User: The target is an archaeal ester cyclase.

Target sequence: MLTTITDNLRLAGRAWVDSINKRSREEFLDLHRESVVLYDPTLGSFQGRSALDKMWKGLFSMFPDYQIRKVRSFGQDDWVCLEVEESGTMKGPIHAGPREIPPTGKSFKIPSSIIARIEQRRIGEVRIYFDVLGLMAQLGLGP

Starting minibinder: MTLAEALSPDAVSRFGFVIVVQAVLEEKREAARRRGRSGPEEDRRLFREAFEEVREAFQEALSAD

Here is the predicted structure of the unmutated complex.
Amino acid sequence: MLTTITDNLRLAGRAWVDSINKRSREEFLDLHRESVVLYDPTLGSFQGRSALDKMWKGLFSMFPDYQIRKVRSFGQDDWVCLEVEESGTMKGPIHAGPREIPPTGKSFKIPSSIIARIEQRRIGEVRIYFDVLGLMAQLGLGP
Amino acid sequence: MTLAEALSPDAVSRFGFVIVVQAVLEEKREAARRRGRSGPEEDRRLFREAFEEVREAFQEALSAD
């Protein structure tokens, strides 16, 4: 139904674009079900708002200027695809055990696809796809 | 203490993952060079090792609670 698809597009955009850009962590988390599944093809699947919360905190600690822009969106049934452009500048260090990786000051701008399944007017599953090699190249990492 | 237990919250993201992989890989490359090991096959092996080590640590950190 067109009204349902329109509502799903708005909900996904509110969660994964608007709330992020306005730094509303509470709104971001509230728009997902507690049982939400986050899927990344590299890292696999994670369950619960706690995984989203960790991702949020790591992102803004490392890239305080992070932004996400909607390029286009479309939906079918309960599924929404957001094609987005993500950007940021590495201004925070990373601590990984005895390692402290200093901020490089390098910026990235990458396209990504965020696929969301809407369940009872909240996001129940999120699948994120992006070019890992492209990201590494822009950050001055990798070959 | 494992790498997963030592990861700080600021590392746990899609972007932190690639940065940590690169750091671990460079450490492995240095160690291999000191032992006289190099070349494309060695480099692929080191990359697979670094990638999987960091992937497991991130999976553990993201699943903790």

All structures and binding effects here, however plausible, are computed rather than measured.

What does Ala6Asn+Ala11Thr do to the binder?

Advisor: In the binder's opening loop, Ala6 shares a backbone hydrogen bond with target Gly97, while Ala11 grazes target Ile94 and His95. Predicted binding is about unchanged, so the start remains the incumbent. Both replacements rest against those same partners, to no evident benefit.

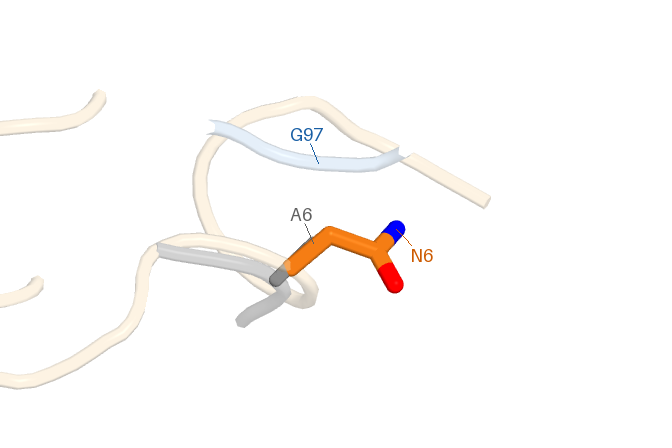
Ala6Asn beside target Gly97, with the old side chain gray, the new one orange and the target blue. These views use one predicted model apiece and draw its polar contacts as dashes; a bond that most other predictions lack is treated as absent in the text.

User: What about Ala6Leu+Leu25Tyr?

Advisor: Ala6 has its backbone bond, and Leu25, in the first helix, has no lasting target contact. The pair is predicted to bind better and becomes the incumbent. Leu6 keeps the bond, and Tyr25 reaches target Pro143. Aromatic rings suit proline, which may explain the gain, though neither mutation is tested alone.

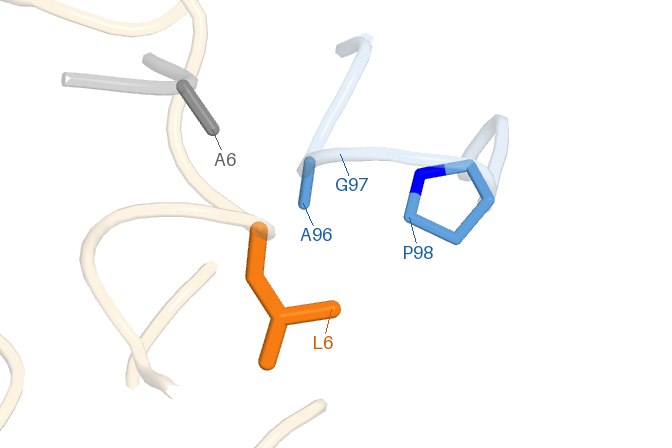
Ala6Leu near target Ala96, Gly97 and Pro98, with the old binder overlaid on the new pose.

User: And Ser13Ile?

Advisor: Loop residue Ser13 skims target Met55, Gly58, Leu59 and Met62. The mutation is predicted to be tolerated, but is not kept. Isoleucine meets target Phe46, Ala51 and Met55, so added hydrophobic contact apparently need not help.

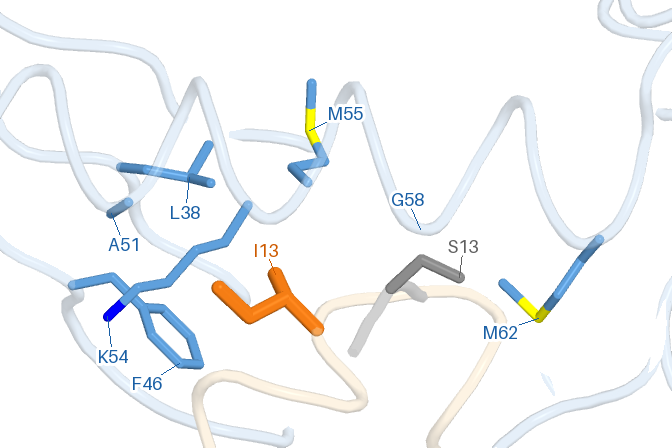
Ser13Ile among target residues including Phe46, Ala51 and Met55.

User: How does Ser13Phe+Val18Trp fare?

Advisor: Ser13 makes only glancing contact, while first-helix Val18 lies against target Leu135, Met136 and Leu141. The prediction is about level, and the incumbent stays. Phe13 finds target Leu38, Leu43 and Met55, and Trp18 reaches target Thr42, Phe130 and Val132. Contacts lost by binder Ile19, Gln22 and Tyr25 may offset these.

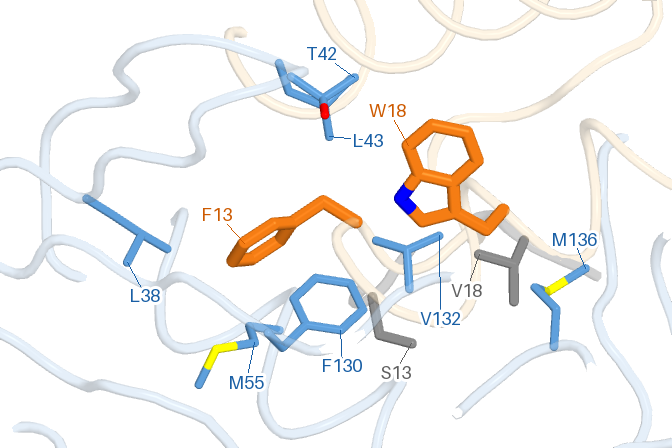
Ser13Phe+Val18Trp with target Leu38, Thr42, Leu43, Met55, Phe130, Val132 and Met136.

User: Leu6Val+Leu62Met?

Advisor: Leu6 bonds to target Gly97, and second-helix Leu62 touches target Phe46 and Met55. Expected binding is similar, so neither mutation is kept. Val6 adds packing with target Ala96 and Gly97, and Met62 with target Ala51; these hydrophobic swaps seem roughly equivalent.

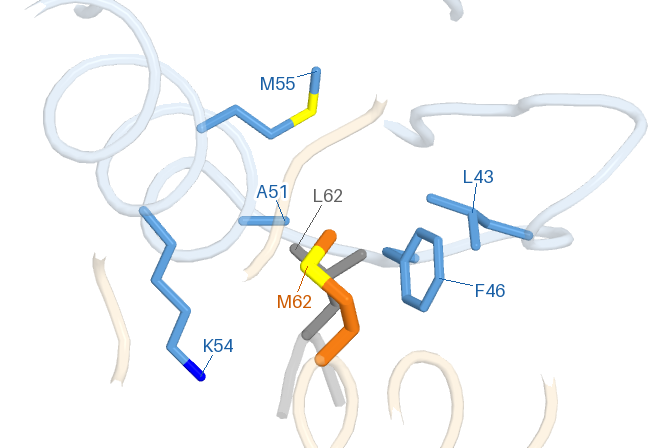
Leu62Met near target Phe46, Ala51 and Met55.

User: What happens with Arg14Ser+Gln22Leu?

Advisor: Loop residue Arg14 forms a salt bridge with target Glu86 and leans on Ile128 and Phe130. First-helix Gln22 touches target Leu141 and hydrogen-bonds to the Gly142 backbone. The pair is predicted to be damaging and is dropped. No reliable bound arrangement emerges. Losing those polar anchors is a plausible cause, but their shares cannot be separated.

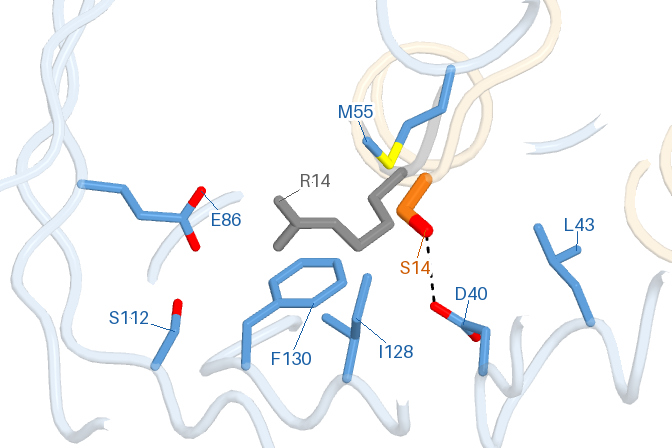
Arg14Ser with target residues including Glu86, Ile128 and Phe130.

User: And Ile19Phe?

Advisor: Ile19, in the first helix, sits against target Met90, Ile94 and Ile101. This variant is expected to be a stronger binder and takes over as incumbent. Phenylalanine keeps those partners and adds target Phe63, Leu139 and Leu141, probably filling the hydrophobic pocket more fully.

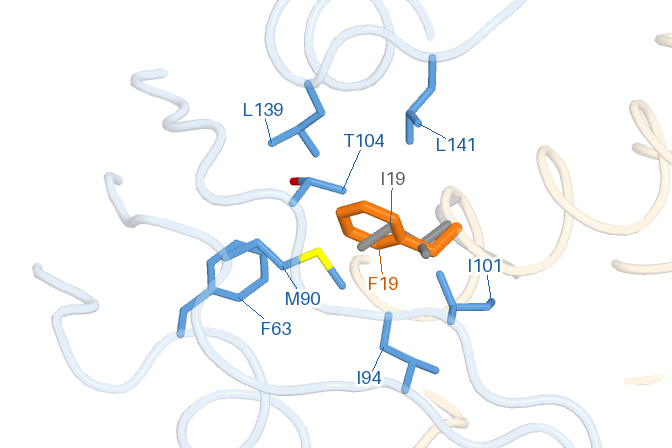
Ile19Phe amid target Phe63, Met90, Ile94, Ile101, Leu139 and Leu141.

User: What does Leu6Ser+Gln22Met do?

Advisor: Leu6 now only brushes the target loop around Gly97, while Gln22 holds target Leu141 and Gly142. The pair comes out behind in the prediction and is discarded. Ser6 regains the backbone bond; Met22 adds target Met136 but gives up its hydrogen bond. Binder Tyr25 also leaves target Pro143. Either mutation could be responsible.

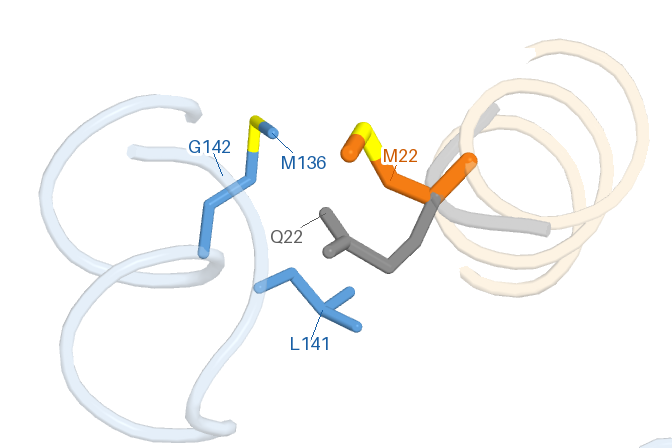
Gln22Met beside target Met136, Leu141 and Gly142.

User: Phe47Tyr?

Advisor: Second-helix Phe47 contacts target Leu133, Met136, Gly142 and Pro143. The variant is predicted to bind worse, so phenylalanine stays. Tyrosine loses Leu133, perhaps because its hydroxyl fits poorly against this nonpolar surface.

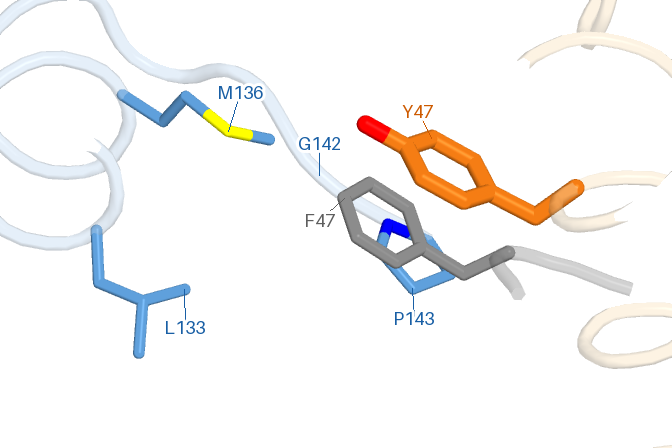
Phe47Tyr with target Leu133, Met136, Gly142 and Pro143.

User: How about Val20Ile+Phe58Val?

Advisor: First-helix Val20 hardly reaches target Ala96 and Ile101, and second-helix Phe58 rests on target Leu43. Predicted binding scarcely moves, leaving the incumbent in place. The contacts persist, suggesting some latitude in size.

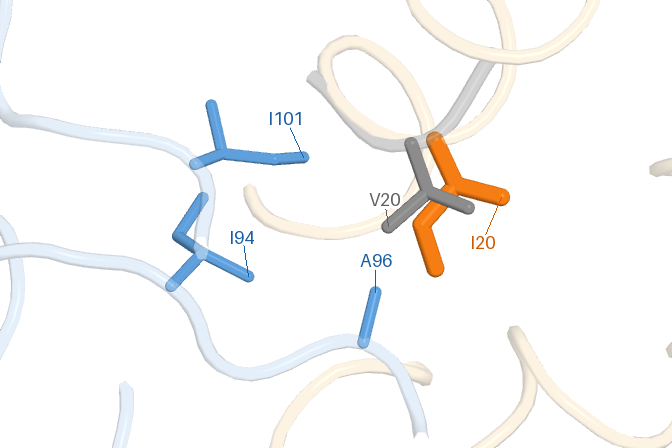
Val20Ile near target Ile94, Ala96 and Ile101.

User: And Asp10Lys+Phe19Glu?

Advisor: Loop residue Asp10 grazes target Gly58, and Phe19 fills its hydrophobic pocket. The result is expected to be a weaker binder and is set aside. Lys10 bonds to the backbone of target His95, but Glu19 touches only target Met62 and Ile94. A charge in that greasy pocket is the likely cost, though this round does not isolate it.

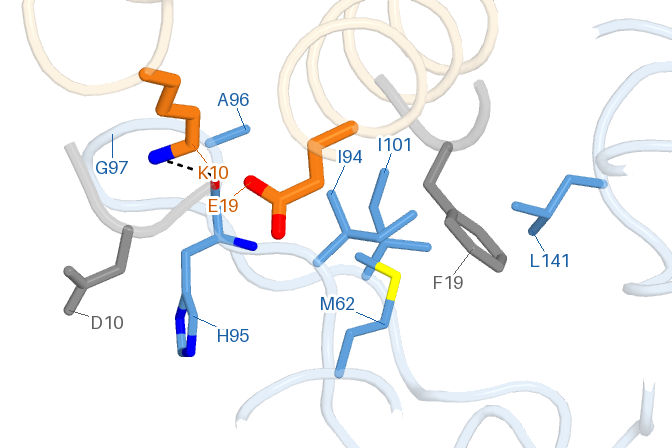
Asp10Lys+Phe19Glu with target residues including Met62, Ile94 and His95.

User: Val18Leu+Phe19Pro?

Advisor: Val18 touches target Leu135, Met136 and Leu141, next to the pocket holding binder Phe19. These mutations are predicted to be damaging and are not kept. Leu18 trades target Leu141 for Val132, while Pro19 retains just target Met90, Ile94 and Leu141. Proline may both underfill the pocket and strain the helix.

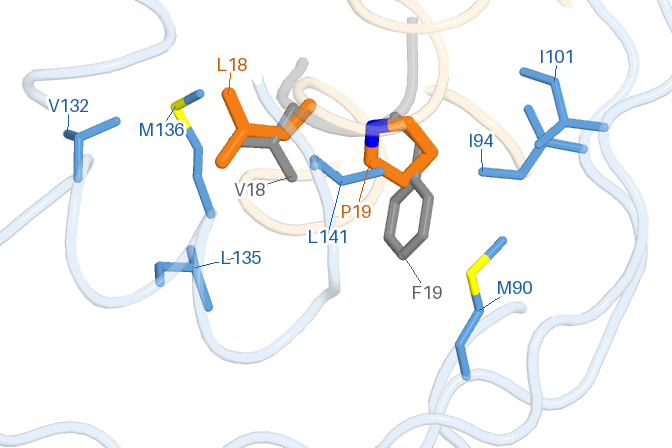
Val18Leu+Phe19Pro near target Met90, Ile94, Val132, Leu135, Met136 and Leu141.

User: What about Leu6Ala+Val12Leu?

Advisor: Leu6 sits loosely near target Gly97, and Val12, in the same binder loop, has no consistent partner. The pair is predicted to be advantageous and is carried forward. Ala6 restores the Gly97 bond, while Leu12 just brushes target Lys54, Met55 and Gly58. Binder Ser8 and Asp10 gain bonds to the backbone of target His95, so the loop may be better seated overall.

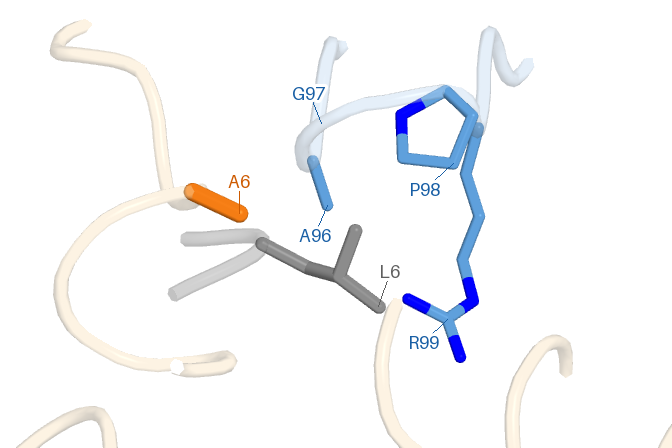
Leu6Ala beside target Ala96, Gly97, Pro98 and Arg99.

User: And Leu62Lys+Ala64Tyr?

Advisor: Leu62 lies on target Phe46, Lys54 and Met55, and the backbone of tail residue Ala64 bonds to that lysine. The prediction is roughly a tie, so the incumbent stands. Lys62 bonds to the target backbone at Leu43 and Ser45 while Tyr64 disengages, possibly an even trade.

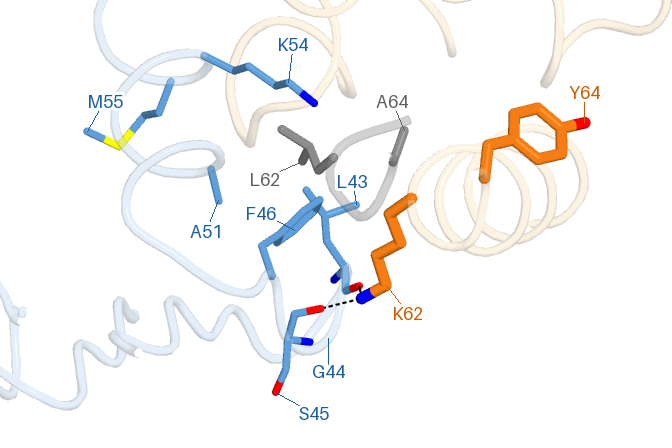
Leu62Lys+Ala64Tyr near target Leu43, Ser45, Phe46 and Lys54.

User: How does Ala6Phe+Asp10Ser do?

Advisor: Ala6 bonds to target Gly97, while Asp10 now touches target Ile94 and hydrogen-bonds with His95. The variant is predicted to bind worse and is dropped. Phe6 keeps its bond, but Ser10 switches to the backbone of target Pro93. Losing the hold on His95 may matter, although the bulk of Phe6 could too.

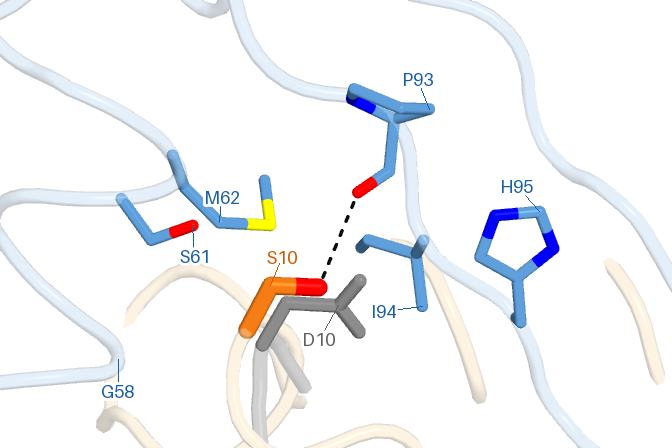
Asp10Ser with target residues including Pro93, Ile94 and His95.

User: Phe19Leu+Phe47Leu?

Advisor: Phe19 occupies its pocket, and Phe47 meets target Met136, Gly142 and Pro143. Together the mutations are predicted to be tolerated, without displacing the incumbent. Leu19 keeps target Met90, Ile94, Ile101 and Leu141, suggesting a ring is not essential. Leu47 loses steady contact; the contacts do not explain why that costs so little.

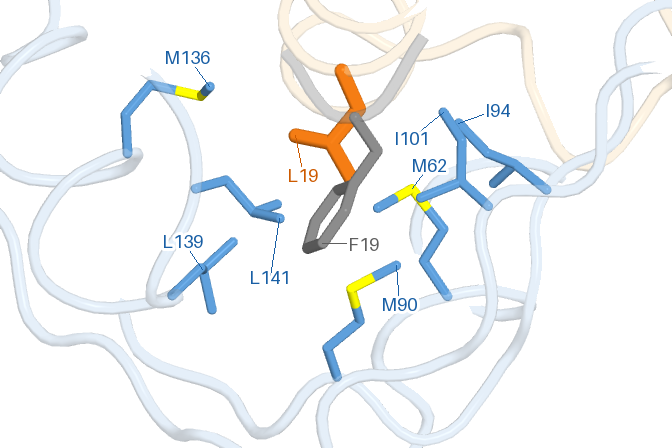
Phe19Leu amid target Met90, Ile94, Ile101 and Leu141.

User: What does Gln22Met+Phe51Trp do?

Advisor: Gln22 engages target Leu141 and Gly142, and second-helix Phe51 rests on target Thr42. The pair comes out ahead in the prediction and becomes the incumbent. Met22 swaps its hydrogen bond for contact with target Met136, and Trp51 extends to target Val132. Broader hydrophobic coverage may help, but Met22 also appeared in a losing round, and neither mutation is isolated.

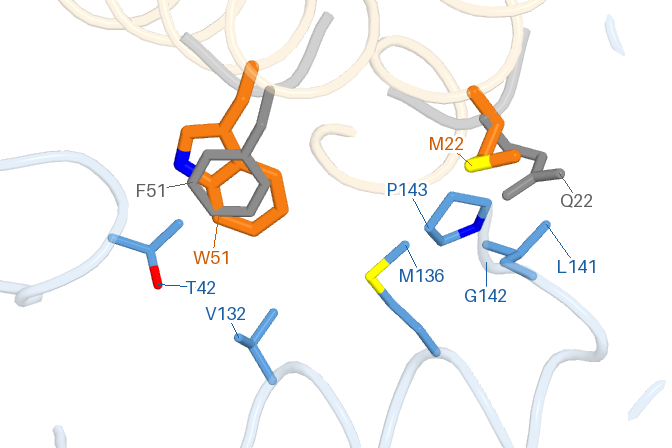
Gln22Met+Phe51Trp with target Thr42, Val132, Met136, Leu141 and Gly142.

User: And Glu30Arg+Ala61Val?

Advisor: First-helix Glu30 has no stable target partner, and second-helix Ala61 bonds through its backbone to target Lys54. Expected binding is much the same, so neither is adopted. Arg30 stays unengaged, and Val61 keeps a bond that presumably needs no particular side chain.

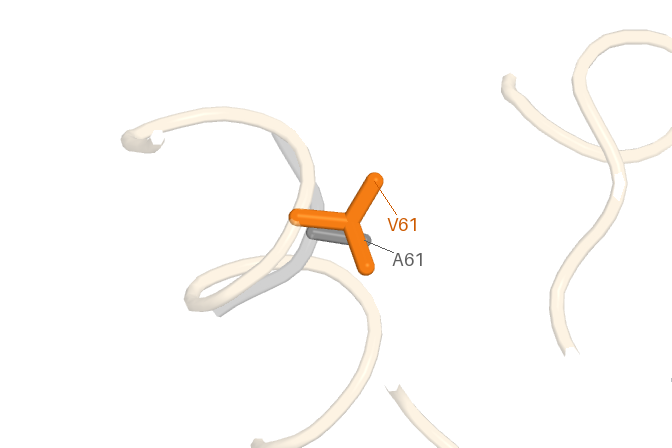
Ala61Val, with no target residue near enough to show.

User: Which design is best overall?

Advisor: The incumbent, which differs from the start by Val12Leu+Ile19Phe+Gln22Met+Leu25Tyr+Phe51Trp. It is predicted to bind far better than the start, with a confidently modelled interface.

Its sequence: MTLAEALSPDALSRFGFVFVVMAVYEEKREAARRRGRSGPEEDRRLFREAWEEVREAFQEALSAD

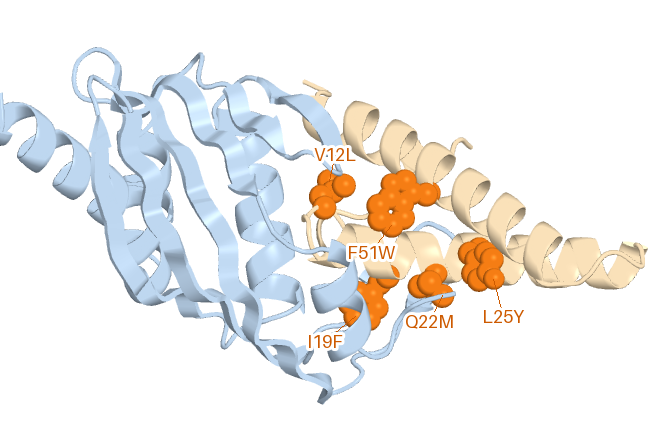
The final complex, with the target pale blue, the binder pale orange and side chains that differ from the start as orange spheres.

User: What does this target want from a binder?

Advisor: The predictions favor a hydrophobic face on the first helix. Binder Phe15, never varied, nestles among target Leu59, Phe63, Tyr66 and Phe108. Position 19 suits a large nonpolar side chain, with phenylalanine ahead of isoleucine, and Val18 packs alongside. Binder Met22, Tyr25 and second-helix Trp51 extend coverage to target Met136, Pro143 and Val132, though each, like Leu12, arrives in a paired mutation.

Polar contacts surround that face: binder Arg14 with target Glu86, binder Glu27 with target Arg99, and binder Ala6, Ser8 and Asp10 along the target loop carrying His95 and Gly97.

The predictions argue against tyrosine at binder position 47 and, from paired mutations, against glutamate or proline at 19 and serine at 10 or 14. Extra bulk at 11, 13 or 20 brings no clear predicted gain.